# Editing a nanobody against an EexN family lipoprotein

The target is an EexN family lipoprotein from Flavobacteriales, possibly a single domain of it: MKFKLFSIFALAIFATSSCSDPDAWDDEKKQVLIDKCDTEIYDCDCYVKTTVEAFPKAQDYNKTLENESANADAVEAYYQKLDGCMTE

The starting nanobody, numbered sequentially rather than by an antibody scheme: QVQLVESGGGLVQAGGSLRLSCAASGNTFGINVMGWYRQTPGSQRELVATILVVNRKAAGNTNYVDSVKGRFTISGDNAKNTVYLQMSSLKPEDTAVYYCNLGKKSIITGETDDYWGQGTQVTVSS

All structures and binding changes here are computed predictions, not measurements.

## 1. I108L

The binder's Ile108, in CDR3, rests against the target's Tyr61 and Leu65 and hydrogen-bonds through its backbone to Lys36. What is I108L likely to do to binding?

Likely enhance it. Leucine loses that hydrogen bond but also reaches the target's Asn62 and Glu66, while the binder's Ile107 picks up target Tyr78. Branching farther from the backbone probably suits this helical surface. This variant becomes the baseline.

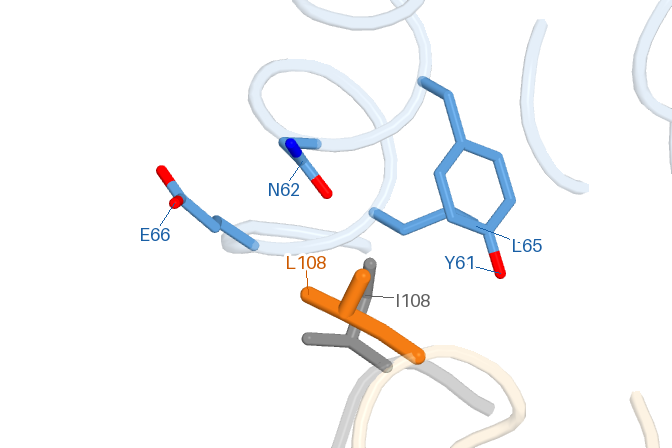
I108L beside target Tyr61, Asn62, Leu65 and Glu66, with the old side chain gray, the new one orange and target residues blue. Each close-up shows one of several predicted models, with close polar atoms joined by dashes; the discussion ignores those that don't recur across predictions.

## 2. I31E/N55G

In CDR1, Ile31 contacts the target's Ile41, Tyr42 and Tyr79. In CDR2, Asn55 lies against target Tyr79 and hydrogen-bonds to its backbone and to Asp83. Does I31E/N55G improve, impair or maintain binding?

It likely impairs it. Glu31 brings negative charge near the target's Asp38, and Gly55 makes neither hydrogen bond. Either could hurt, and neither replacement is kept.

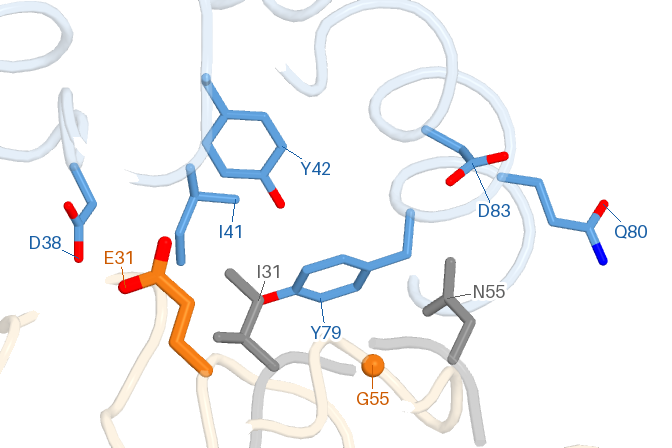
I31E/N55G with target Asp38, Ile41, Tyr79 and Asp83.

## 3. I31V/L52V/S106E

Ile31 shares the target's Ile41 with CDR2's Leu52, while CDR3's Ser106 has no stable partner. Would I31V/L52V/S106E bind better or worse than the baseline?

Worse, by prediction. Val31 retains only target Ile41, Val52 loses contact, and Glu106 grazes target Glu68. The salt bridges from the binder's Lys104 and Lys105 also disappear. Thinner hydrophobic packing and added negative charge are both plausible causes. The baseline stands.

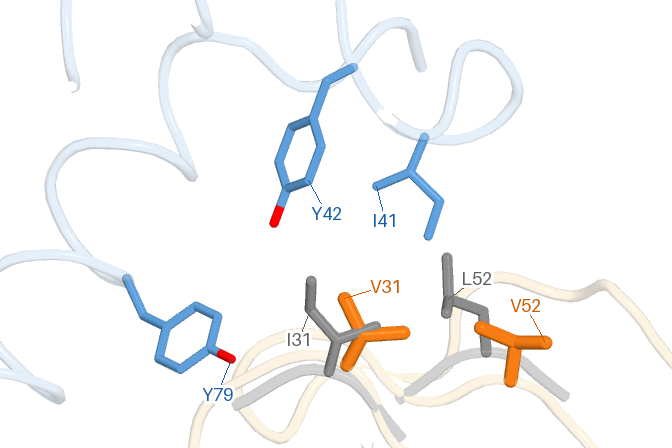
I31V and L52V with target Ile41, Tyr42 and Tyr79.

## 4. V54K/L108W

CDR2's Val54 sits on the target's Met86, and Leu108 covers target Tyr61, Asn62, Leu65 and Glu66. Is V54K/L108W deleterious to binding?

Yes, severely so in the model, which cannot place the binder reliably. Charge against a methionine or extra bulk at 108 could be responsible, but this step cannot separate them. Both are dropped.

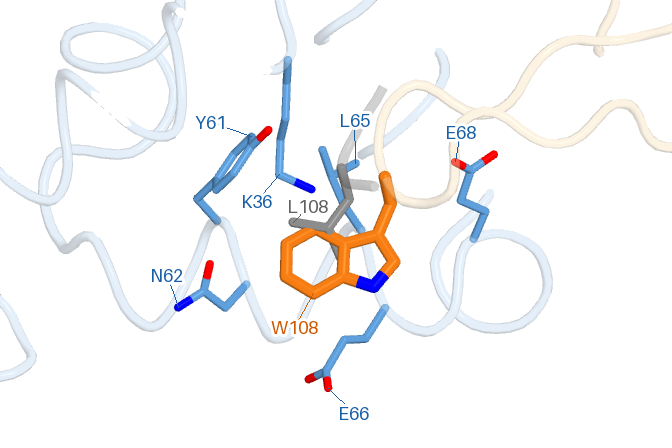
L108W with target Tyr61, Asn62, Leu65 and Glu66.

## 5. N55K

Asn55 hydrogen-bonds to the target's Asp83 and the backbone of Tyr79. Is N55K favourable or unfavourable?

It is predicted to be strongly unfavourable, with no trustworthy binding arrangement. Lysine might seem a natural partner for aspartate, but it probably cannot reproduce the short amide's hydrogen-bond geometry. Asparagine stays.

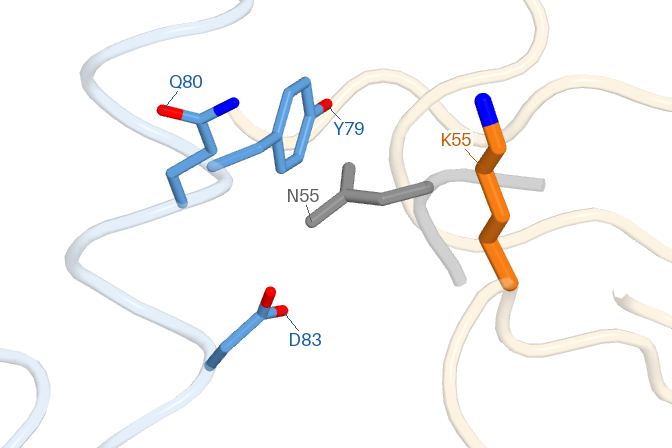
N55K with target Tyr79, Gln80 and Asp83.

## 6. L108W

Leu108 lies across the target's Tyr61, Asn62, Leu65 and Glu66. What's the verdict on L108W alone?

Neutral: predicted binding is about the same, and the baseline stays. Tryptophan keeps those partners and restores the backbone bond to target Lys36, though the binder loses Lys104's salt bridge and some Ile107 packing. A large ring evidently fits, which points to V54K, alone or in combination, as the problem in step 4.

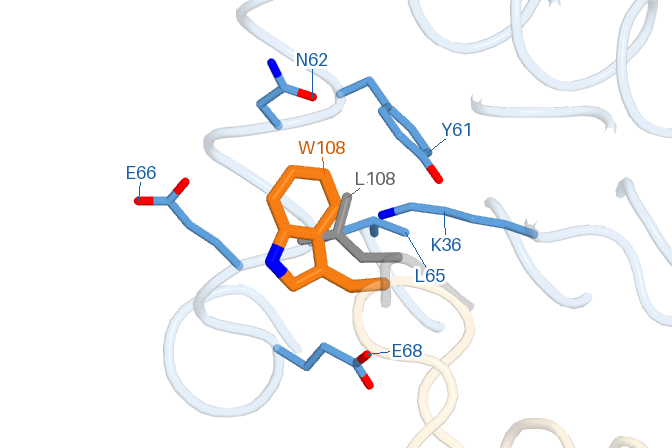
L108W with target Lys36, Tyr61, Asn62, Leu65 and Glu66.

## 7. K57I/L108E

CDR2's Lys57 forms a salt bridge with the target's Asp83, and Leu108 occupies the patch around target Leu65. What is K57I/L108E likely to do to binding?

Likely diminish it sharply, with no dependable complex emerging. The pair removes a charge partner and puts an acid on a partly hydrophobic patch that includes target Glu66. Either may matter, and neither is retained.

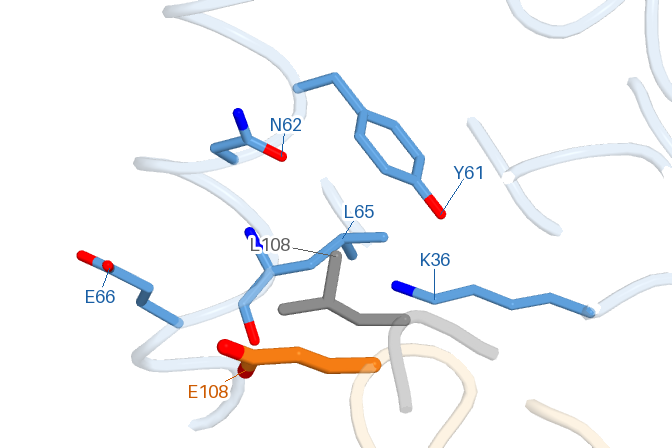
L108E with target Lys36, Tyr61, Leu65 and Glu66.

## 8. G30Y/V54A

CDR1's Gly30 just brushes the target's Tyr79, while Val54 leans on target Met86. Does G30Y/V54A improve, impair or maintain binding?

It likely impairs it badly, leaving the binder's position uncertain. Tyrosine may crowd the loop, and alanine offers methionine less surface. The baseline is unchanged.

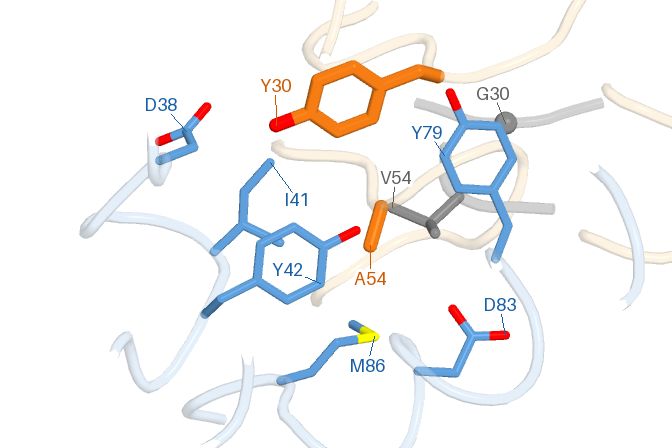
G30Y/V54A with target Ile41, Tyr79 and Met86.

## 9. K104R/L108Y

CDR3's Lys104 pairs with the target's Glu68, and Leu108 touches target Tyr61, Asn62, Leu65 and Glu66. Would K104R/L108Y bind better or worse than the baseline?

Better; predicted binding improves, and both replacements carry forward. Arg104 preserves the salt bridge. Tyr108 keeps leucine's partners and hydrogen-bonds to target Asn62 and, through its backbone, Lys36. The binder's Ile107 trades some packing for a backbone bond to target Tyr79. A ring with a polar tip plausibly suits this mixed surface, though arginine may contribute too.

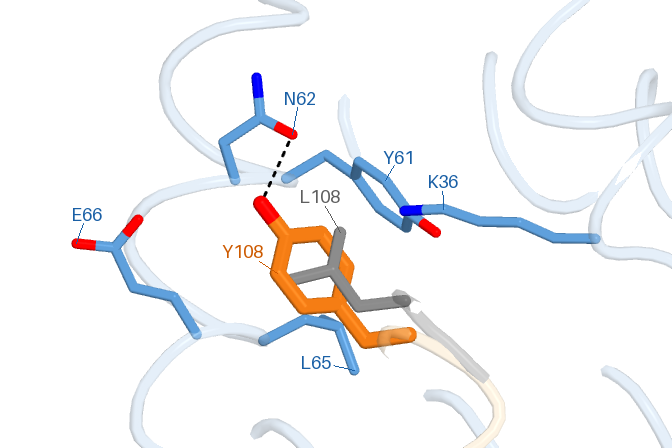
L108Y with target Lys36, Tyr61, Asn62, Leu65 and Glu66.

## 10. S106N/Y108D

Ser106 skims the target's Glu68 and Tyr79, while Tyr108 spans the patch from target Tyr61 to Glu66. Is S106N/Y108D deleterious?

Yes, the model expects weaker binding. Asn106 hydrogen-bonds to the backbone of target Leu65, and Asp108 gains a salt bridge to Lys36 and a hydrogen bond to Tyr61. But contact with target Asn62 and Glu66 is gone, suggesting that the new polar bonds cannot replace the ring's coverage. The baseline holds.

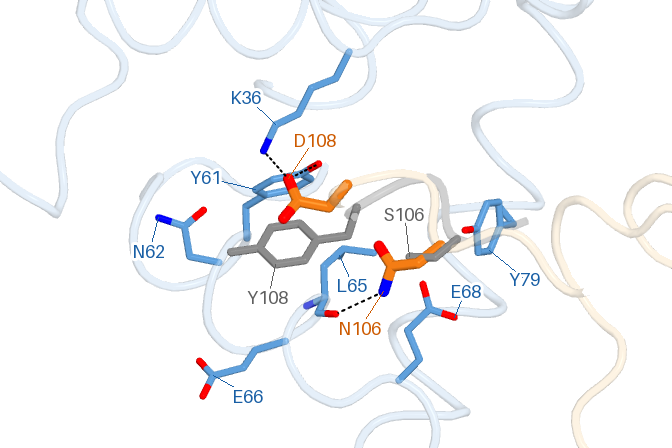
S106N/Y108D with target Lys36, Tyr61, Asn62, Leu65 and Glu66.

## 11. L52D/V54I/I107K

Leu52 touches the target's Ile41, Val54 its Met86, and Ile107 its Tyr47 and Tyr79. Is L52D/V54I/I107K favourable or unfavourable?

Very unfavourable in the prediction, which yields no credible complex. Two hydrophobic contacts become charged, probably a greater disturbance than the mild change at 54. All three are discarded.

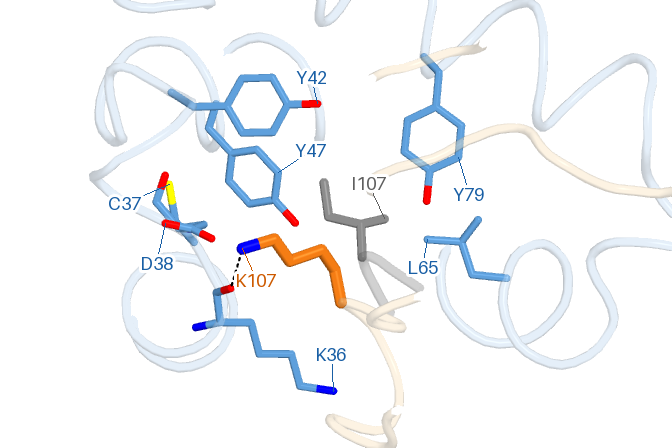
I107K with target Tyr42, Tyr47, Leu65 and Tyr79.

## 12. V54L/S106K

Val54 meets the target's Met86, and Ser106 sits at the fringe of target Glu68 and Tyr79. What's the verdict on V54L/S106K?

Unfavourable, with weaker predicted binding. Leu54 keeps target Met86 and adds Ile41, while Lys106 remains peripheral. These contacts do not explain the decline. The baseline remains.

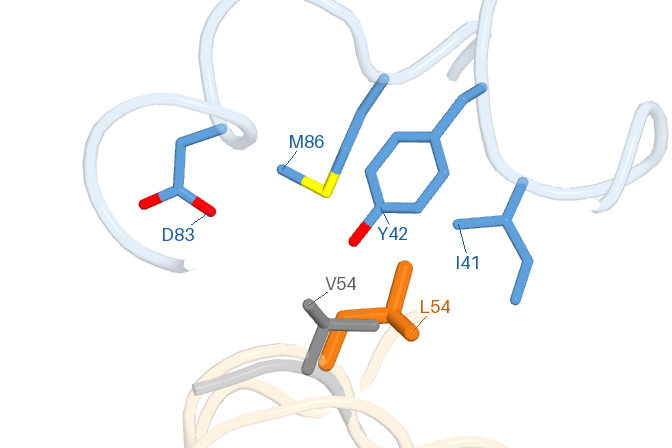
V54L with target Ile41 and Met86.

## 13. V54N/S106P

Val54 again starts against the target's Met86, with Ser106 hardly engaged. What is V54N/S106P likely to do to binding?

Likely diminish it. Asn54 still touches target Met86, but the binder's Leu52 and Asn55 lose packing, and Lys57 loses its salt bridge. A polar side chain may unsettle CDR2, or proline may constrain CDR3. Neither is adopted.

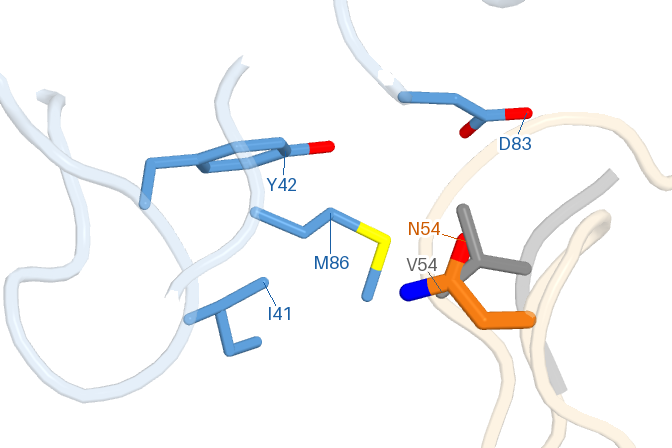
V54N with target Ile41, Asp83 and Met86.

## 14. I31V/R104G/K105R

Ile31 contacts the target's Ile41 and Tyr42, while Arg104 and Lys105 form salt bridges with target Glu68 and Asp38, respectively. Does I31V/R104G/K105R improve, impair or maintain binding?

It likely impairs it greatly, and no reliable arrangement is found. Glycine removes a charge partner and may loosen CDR3, but the other replacements could share the blame. The baseline stays.

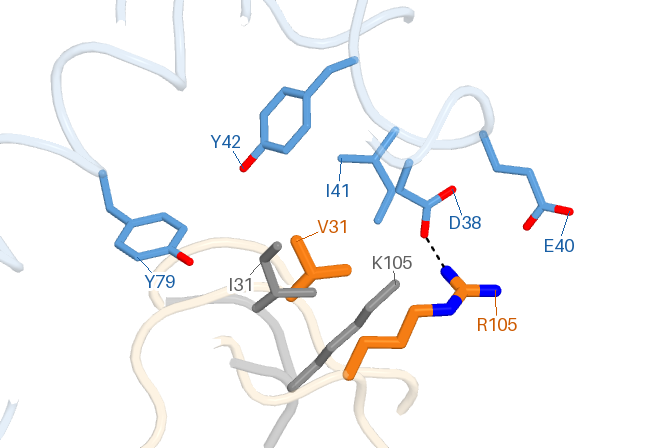
I31V and K105R with target Asp38, Ile41 and Tyr42.

## 15. N27M/A59H

CDR1's Asn27 has no lasting target contact, and CDR2's Ala59 only grazes the target's Met86. Would N27M/A59H bind better or worse than the baseline?

Better, according to the model, making this the new baseline. Met27 settles against target Glu68 and Ser69, and His59 against Met86. The larger side chains seem to extend the interface at its edges, though their separate contributions are unknown.

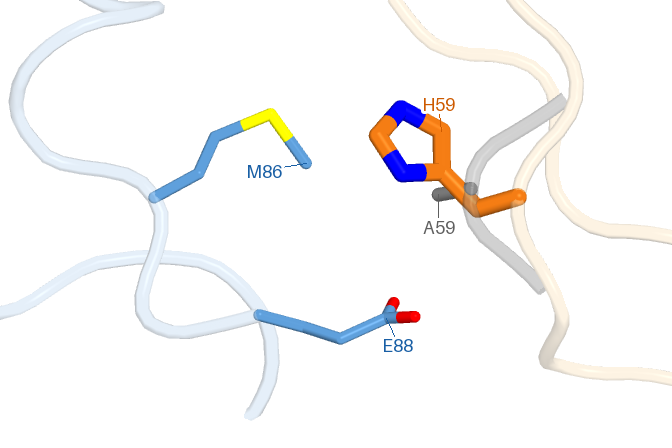
A59H with target Met86 and Glu88.

## 16. G30F/Y108H

Gly30 lightly touches the target's Tyr79, and Tyr108 covers the patch around target Leu65, hydrogen-bonding to Asn62. Is G30F/Y108H deleterious?

Yes, predicted binding falls steeply and the binder's placement becomes unreliable. Phenylalanine may crowd CDR1, or histidine may fall short of tyrosine's reach. Neither is kept.

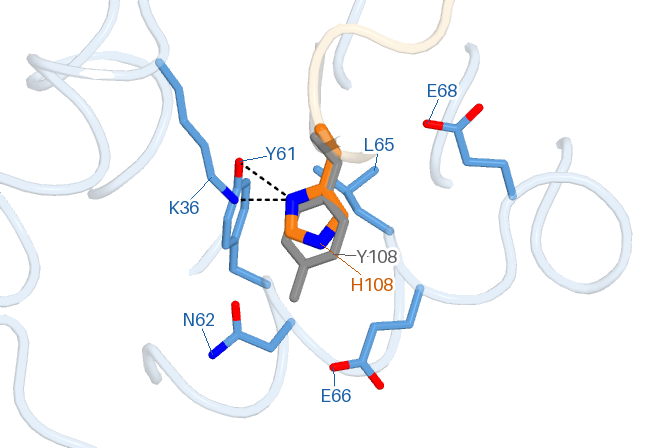
Y108H with target Tyr61, Asn62, Leu65 and Glu66.

## 17. F29Y/R56G/G103A

CDR1's Phe29 nestles against the target's Ala72, Val75, Glu76 and Tyr79. CDR2's Arg56 forms a salt bridge with target Glu76, and CDR3's Gly103 has no regular partner. Is F29Y/R56G/G103A favourable or unfavourable?

Favourable in the prediction, so all three join the baseline. Tyr29 keeps most of the ring's packing and hydrogen-bonds to target Glu68, while the binder's Asn55 gains contact with target Gln80. Neither Gly56 nor Ala103 engages the target steadily. The new hydroxyl is a plausible contributor, although it is not isolated, and Arg56's bridge appears dispensable here.

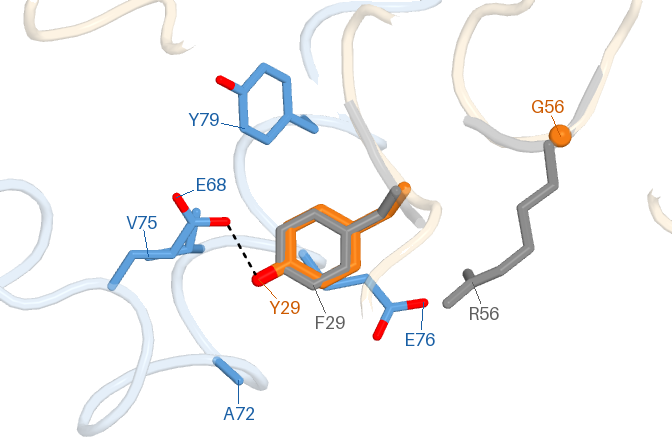
F29Y and R56G with target Glu68, Val75, Glu76 and Tyr79.

## 18. Y29R/I31V/R104G

Tyr29 and Arg104 both bond to the target's Glu68, and Ile31 contacts target Ile41, Tyr42 and Tyr79. What's the verdict on Y29R/I31V/R104G?

Unfavourable, with far weaker predicted binding and no convincing complex. Losing the ring and both existing links to target Glu68 could explain it, as could the shorter Val31. The baseline stands.

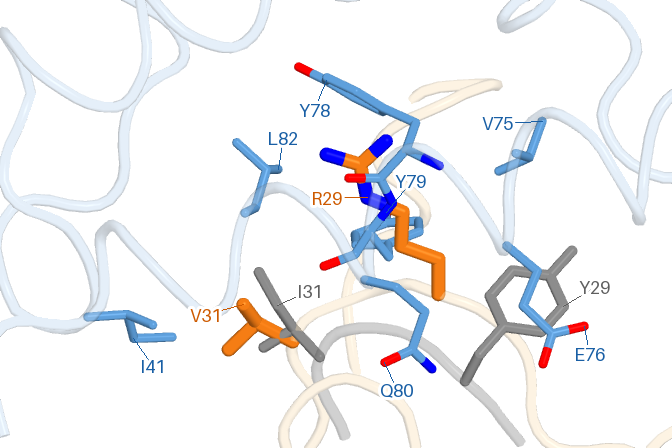
Y29R and I31V, laid onto the earlier design's pose, with target Ile41, Val75, Glu76 and Tyr79.

## 19. G30F

Gly30 makes only glancing contact with the target's Tyr79. What is G30F alone likely to do to binding?

Likely diminish it greatly, so glycine stays. Phe30 rests on target Tyr79, but the binder's Met27 and Tyr29 both lose target Glu68. The ring probably displaces CDR1, which could also account for steps 8 and 16.

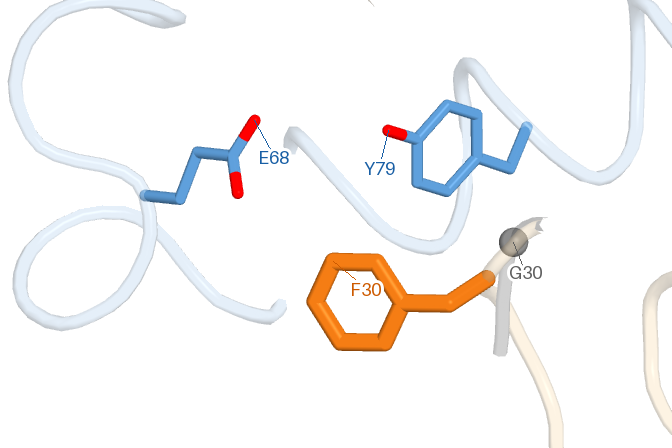
G30F with target Glu68 and Tyr79.

## What this target wants

The best design comes from step 17 and is predicted to bind far better than the start, with a confidently modelled interface. It carries N27M/F29Y/R56G/A59H/G103A/K104R/I108Y: QVQLVESGGGLVQAGGSLRLSCAASGMTYGINVMGWYRQTPGSQRELVATILVVNGKAHGNTNYVDSVKGRFTISGDNAKNTVYLQMSSLKPEDTAVYYCNLARKSIYTGETDDYWGQGTQVTVSS

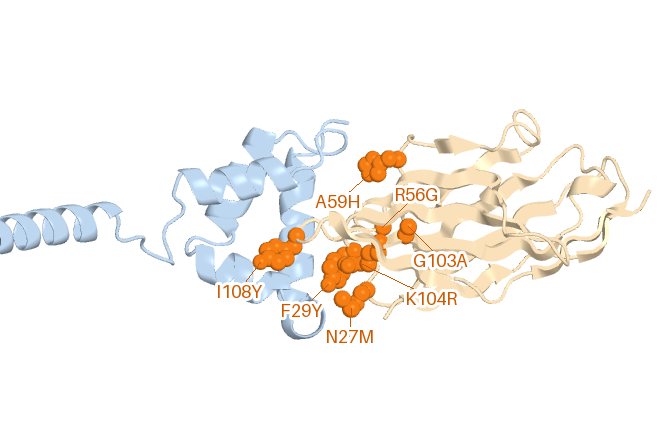
The final complex, with the target pale blue, the binder pale orange and side chains that differ from the start as orange spheres.

The predictions favor hydrophobic side chains at binder positions 31, 52, 54 and 107, covering the target's Ile41, Tyr42, Tyr47, Tyr79 and Met86. They favor tyrosines at 29 and 108, which combine broad packing with hydrogen bonds to target Glu68 and Asn62, respectively. The binder's Asn55 suits target Asp83 and the Tyr79 backbone, positive charges at 104 and 105 match target Glu68 and Asp38, and binder Met27 and His59 fill out the edges.

The clearest things to avoid are a bulky ring at binder position 30 and lysine at 55, each predicted to be very costly alone. Combined replacements also argue, less decisively, against charging or shrinking the hydrophobic contacts, putting an acid at 108, or removing the positive charge at 104.